The target was the RWD domain of the protein IMPACT homolog from Schizosaccharomyces pombe.

Target sequence: DELLALESIYPSCLLPISEQSFTYTLSIPDSSVRLNIQFPLDYPNSAPTVLDAYGIDKTLAEDVLLSVATGDVCIFSYMDLLKELVDIDAEQAAAERESKL

Starting minibinder, 94 residues: SNDEEVRKTIRMITKLAERLERGIDRAREMIKSGVRIGLAAMIKYLFQVVRFLALHINKGLAATSDPELIRQLRENMKDLMKLLKRVEAAEKAS

A model of the two together, with the target as the first chain:
Amino acid sequence: DELLALESIYPSCLLPISEQSFTYTLSIPDSSVRLNIQFPLDYPNSAPTVLDAYGIDKTLAEDVLLSVATGDVCIFSYMDLLKELVDIDAEQAAAERESKL
Amino acid sequence: SNDEEVRKTIRMITKLAERLERGIDRAREMIKSGVRIGLAAMIKYLFQVVRFLALHINKGLAATSDPELIRQLRENMKDLMKLLKRVEAAEKAS
């Protein structure tokens, strides 16, 4: 029921891998960054688990989760903070290209 | 090397702190304008960003013995504590 609400709110960013194991791909907008995450049965009381990370360091993705998982619904904050980090990295990469010109 | 990773961490910390400050300014504008929809969620998010920054500043301090990197990380922590007080003030005003 909580996971159905999440799918309703973020249908394009949260796609099922396995509904039986509550495993989803979280896609970060305007990037190639993707995470495979698993929700616990008692979500939001327990935090999700990062199974895999693509285009971003898995440890960094886990640290974001630690910072937003406070015993209530955290997926929105998780996406927001991840997006900020992805945008910061993209801005740094763009700045480095500009300095070489 | 560990020190190069710490330098990358410091750059991320600095840029995210700038974004946190803009978020604090936005929350202040919402309060002044009487906008209450989404304010509590925004303030909660600002606290979460503070928590993330503190985590990474501490990780950097644990990972390096270079005095200049330590100085920069301590400056980042000092700046973060000022931002935290501003988030707390916004929470009280909300």

The site was mostly helical, with the target's nonpolar Leu60, Val64, Val68, Leu81, Leu85 and Ile88 lying among serines and the acidic Asp63, Asp72, Asp80, Glu84 and Glu91. The binder faced it with helices 1 and 2. Every structure and binding outcome here was computed, and none was measured. All replacements were in the binder, and each design was compared with the baseline, the best design up to that point.

## Design 1: Lys15Val + Leu16Trp + Arg51Ser

In helix 1, Lys15 rested on target Ile88, and Leu16 on Leu81, Glu84 and Ile88. Arg51, in helix 2, touched target Ser67. Once these replacements were made, the binder was predicted to bind far more loosely. No reliable pose emerged. Tryptophan may have been too bulky at position 16, but its effect was not isolated.

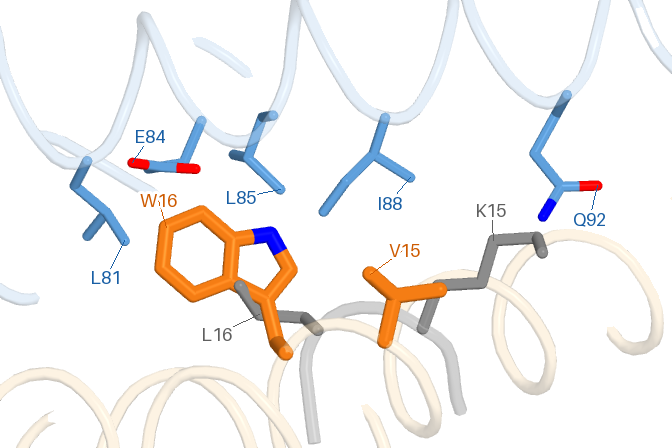
Leu16Trp and Lys15Val near target Leu81, Glu84, Leu85 and Ile88, with old side chains gray, new ones orange and target residues blue. In every panel, a dashed line is a polar contact in that particular model; the description keeps to bonds found in a majority of the models.

## Design 2: Leu16Ile

Leu16, seated against target Leu81, Glu84 and Ile88, was replaced alone by its isomer. My read of the prediction was a probable large loss in affinity. Ile16 met Leu85 and Ile88 instead, and binder Tyr45 lost its hydrogen bond to the target's Leu81 backbone. Branching nearer the main chain apparently fitted this spot poorly, despite similar size and hydrophobicity.

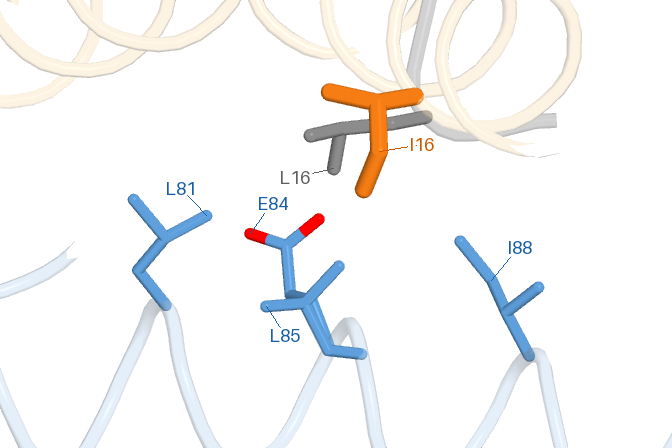
Leu16Ile beside target Leu81, Glu84, Leu85 and Ile88.

## Design 3: Gln48Glu

Gln48, in helix 2, lay against target Val68 and hydrogen-bonded to its backbone and to Ser77. For the binder carrying Gln48Glu, modelled association was on par with the baseline, which stayed. Glu48 kept the Ser77 bond and Val68 contact and touched Ser67. Charged glutamate cannot donate a hydrogen bond, and the one to Val68 disappeared, perhaps offset by a new bond from binder Tyr45 to the target's Asp80 backbone.

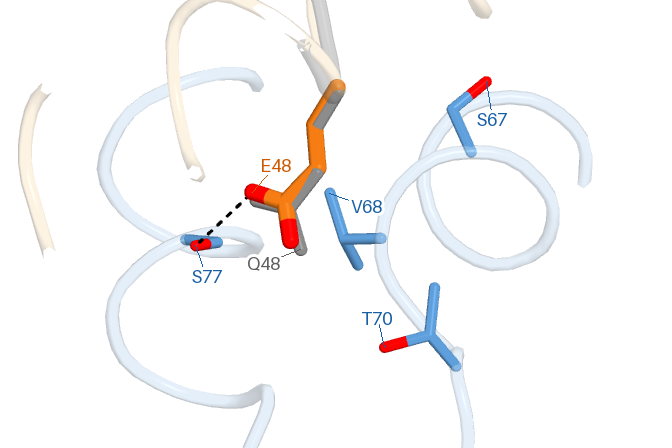
Gln48Glu with target Ser67, Val68, Thr70 and Ser77.

## Design 4: Lys15Ala

Lys15 leaned on target Ile88. The computed outcome for Lys15Ala, against the baseline, was a slight gain, and the replacement was carried forward. Ala15 still reached Ile88, and the backbone of binder Arg11 gained a hydrogen bond to target Gln92. A small, helix-favoring residue probably sufficed beside this nonpolar side chain.

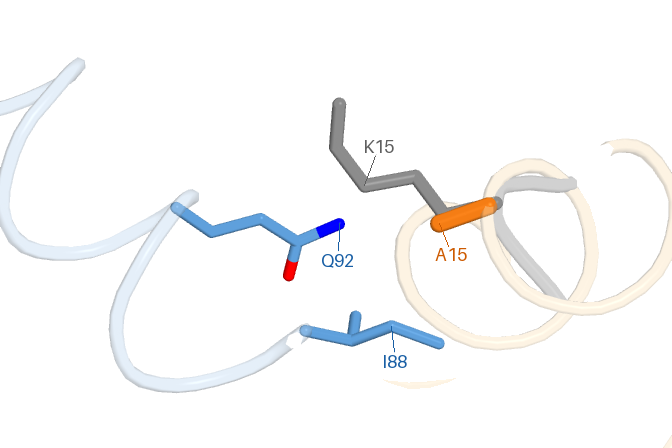
Lys15Ala near target Ile88 and Gln92.

## Design 5: Arg11Gln + Tyr45Val

Arg11, in helix 1, bonded through its backbone to target Gln92. Tyr45, in helix 2, covered target Ser77, Asp80 and Leu81 and hydrogen-bonded to Glu84 and the Leu81 backbone. Following these replacements, the binder was expected to bind far less tightly, and it could not be placed with confidence. I suspected Tyr45Val, since valine has neither the ring's reach nor its hydroxyl, but neither change was tested alone.

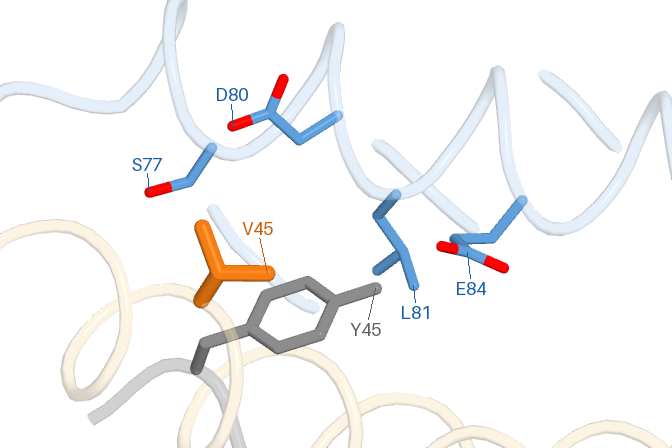
Tyr45Val with target Ser77, Asp80, Leu81 and Glu84.

## Design 6: Arg11Ser + Leu16Trp

Arg11 made its backbone bond to target Gln92, while Leu16 nestled against Leu81, Glu84 and Ile88. The modelled interface after these replacements was much less stable. There was no trustworthy pose from which to read contacts. Leu16Trp was shared with design 1, which strengthened the suspicion of crowding there.

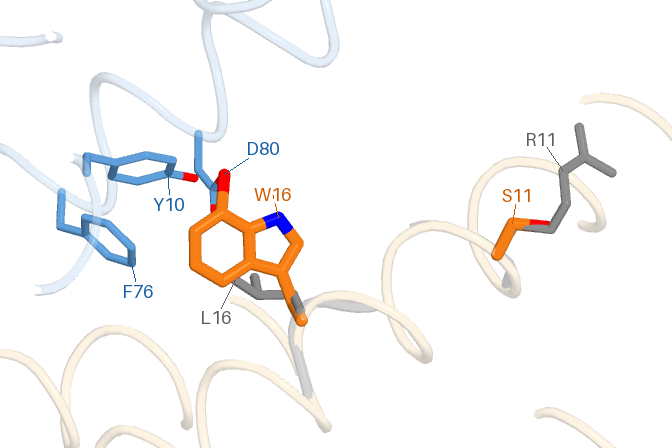
Leu16Trp and Arg11Ser, with the old binder laid onto the new pose and target Tyr10, Phe76 and Asp80 drawn.

## Design 7: Arg51Ser + His56Tyr

Along helix 2, Arg51 touched target Ser67 and bonded to its backbone, and His56 touched and hydrogen-bonded to Asp63. Once both were replaced, the binder was predicted to bind more tightly, and it became the baseline. Ser51 only grazed Ser67, whereas Tyr56 kept the Asp63 interactions and extended to Leu60. The larger ring may have helped by covering nonpolar surface, though the credit belonged to the pair.

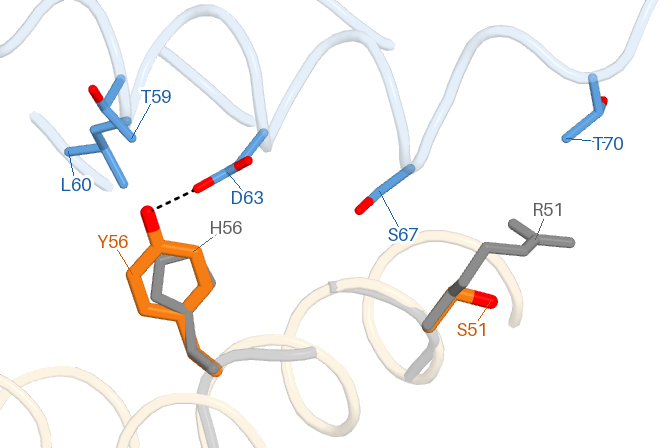
His56Tyr and Arg51Ser near target Leu60, Asp63 and Ser67.

## Design 8: Tyr45Lys + Gln48Asn + Arg74Lys

Tyr45 engaged target Ser77, Asp80, Leu81 and Glu84, and Gln48 linked Val68 and Ser77. Arg74, in helix 3, had no lasting target contact. I read this prediction as a probable loss in affinity. Lys45 made only a salt bridge to Glu84, Asn48 touched Val68 without hydrogen bonding, and binder Lys44 lost its bridge to target Asp72. A new charge pair seemingly could not make up for the missing packing and polar bonds.

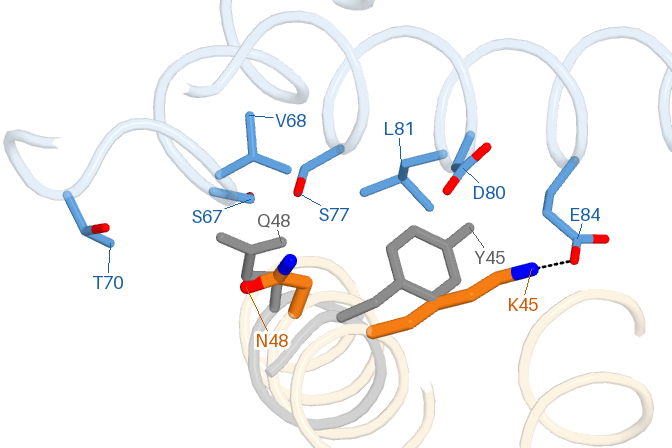
Gln48Asn and Tyr45Lys with target Val68, Ser77, Asp80, Leu81 and Glu84.

## Design 9: Gln48Phe + Tyr56Lys

Gln48 bonded to target Ser77 and the Val68 backbone, while Tyr56 met Leu60 and Asp63. For the binder carrying both replacements, predicted association was disfavored relative to the baseline. Phe48 lay on Val68 and Ser77 without hydrogen bonds, and Lys56 formed a salt bridge with Asp63 but left Leu60. Either change could have been responsible.

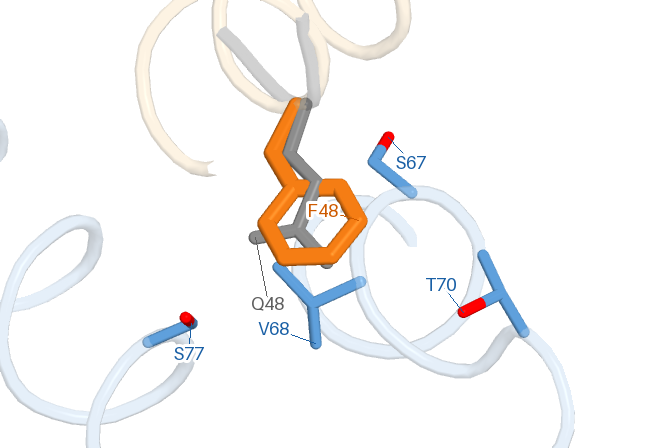
Gln48Phe beside target Ser67, Val68, Thr70 and Ser77.

## Design 10: Ser33Ala

Ser33, in helix 1, had no consistent partner on the target. The computed binding outcome for Ser33Ala was a wash, and the baseline stood. Alanine found no partner either, so the position probably lay too far from the site to matter.

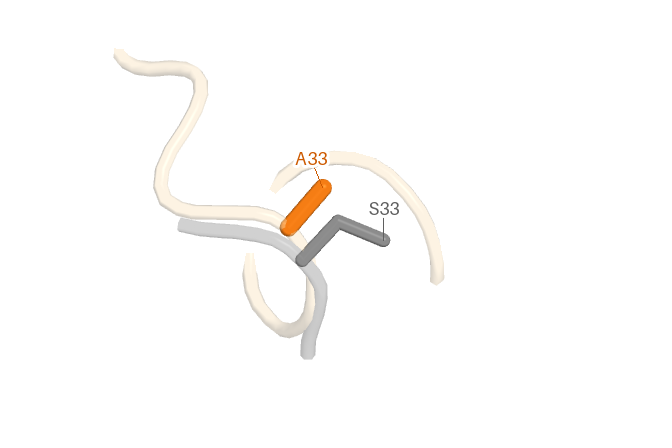
Ser33Ala, with no target residue close enough to draw.

## Design 11: Arg11Ser

Arg11 held target Gln92 through its backbone. Following Arg11Ser, the binder was expected to bind about as tightly as the baseline, which was retained. Ser11 kept that bond and added a side-chain hydrogen bond to Gln92. The arginine side chain thus seemed dispensable, pointing to Leu16Trp as the problem in design 6.

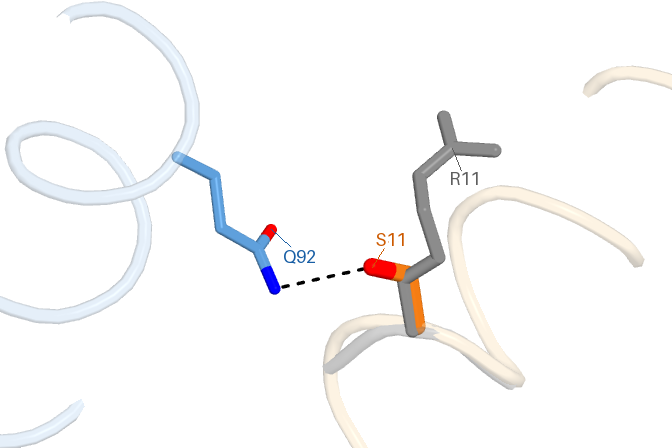
Arg11Ser next to target Gln92.

## Design 12: Val35Ile + Tyr56Gln

Val35 sat in a loop without regular target contact, and Tyr56 lay on target Leu60 and Asp63. The modelled interface after these replacements was plausibly as stable as before, and neither was kept. Ile35 stayed uninvolved. Gln56 retained only the hydrogen bond to Asp63, against which binder Lys59 now also packed. This suggested that the ring's contact with Leu60 was not essential.

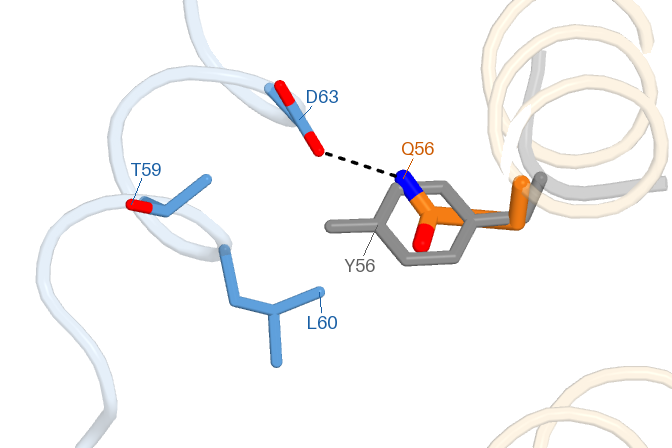
Tyr56Gln near target Thr59, Leu60 and Asp63.

## Design 13: Gln48His + Phe52Leu + Tyr56Arg

Phe52, in helix 2, spanned target Leu60, Asp63, Val64, Ser67, Leu81 and Leu85. It was flanked by Gln48, on target Val68 and Ser77, and Tyr56, on Leu60 and Asp63. Once all three were replaced, predicted binding was far looser. Leu52 no longer packed against Leu60 or Ser67, His48 lost the Ser77 bond, and Arg56 formed a salt bridge with Asp63. Shrinking the central aromatic residue was a plausible cause, though not an isolated one.

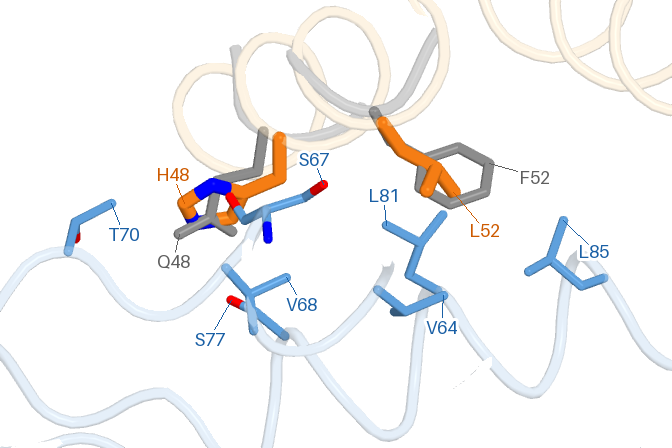
Phe52Leu and Gln48His with target Val64, Ser67, Val68, Ser77, Leu81 and Leu85.

## Design 14: Gly23Lys + Ser51Arg + Lys78Ala

Gly23 in helix 1 and Lys78 in helix 3 had no persistent target contacts, and Ser51 just brushed target Ser67. My read of the prediction was a probable slight gain in affinity, and all three replacements were kept. Lys23 formed a salt bridge with target Glu84, the restored Arg51 bonded to the backbones of Leu66 and Ser67, and Ala78 remained uninvolved. Binder Lys44 also gained a bond to the target's Val73 backbone. The added polar contacts may have helped, as may removing a flexible glycine from a helix.

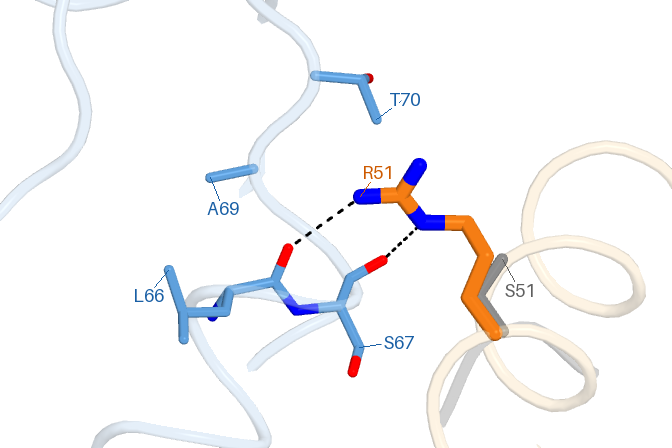
Ser51Arg beside target Leu66, Ser67, Ala69 and Thr70.

## What the predictions favored

Design 14 was the best overall, with predicted binding far better than the start. Its net replacements were Lys15Ala + Gly23Lys + His56Tyr + Lys78Ala.

Final sequence: SNDEEVRKTIRMITALAERLERKIDRAREMIKSGVRIGLAAMIKYLFQVVRFLALYINKGLAATSDPELIRQLRENMADLMKLLKRVEAAEKAS

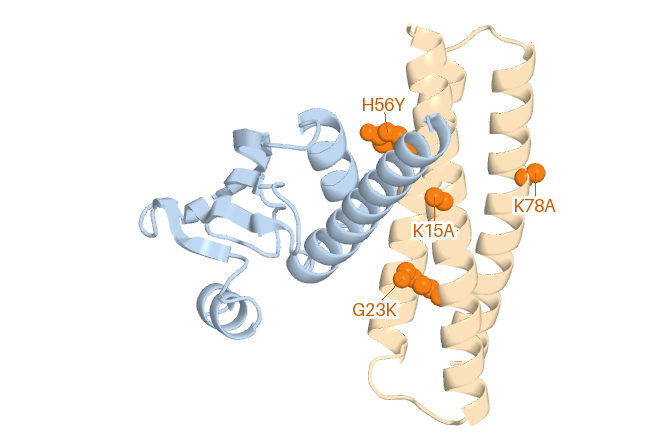
The whole final complex, with the target pale blue, the binder pale orange and side chains that differ from the start as orange spheres.

The predictions favored a closely fitted core: binder Leu16 against target Leu81 and Ile88, Phe52 across Leu60, Val64, Leu81 and Leu85, and Tyr45 combining ring packing with hydrogen bonds to Glu84 and the Leu81 backbone. The evidence was most direct for Leu16, since both aromatic residues changed only alongside others. Nearby, alanine was slightly preferred to lysine at binder position 15.

Around that core, they favored hydrogen-bonding side chains: glutamine or glutamate at 48 for target Ser77, and tyrosine or glutamine at 56 for target Asp63. In the best model, basic binder residues met the surrounding target acids, with Arg19 and Lys23 at Glu84, Lys44 at Asp72 and Lys59 at Asp63.

They disfavored isoleucine and probably tryptophan at 16, along with combinations that removed the ring at 45 or 52 or gave up the Ser77 bond at 48. New salt bridges at 45 or 56 did not rescue those designs, so positive charge appeared most useful where it left the core packing intact.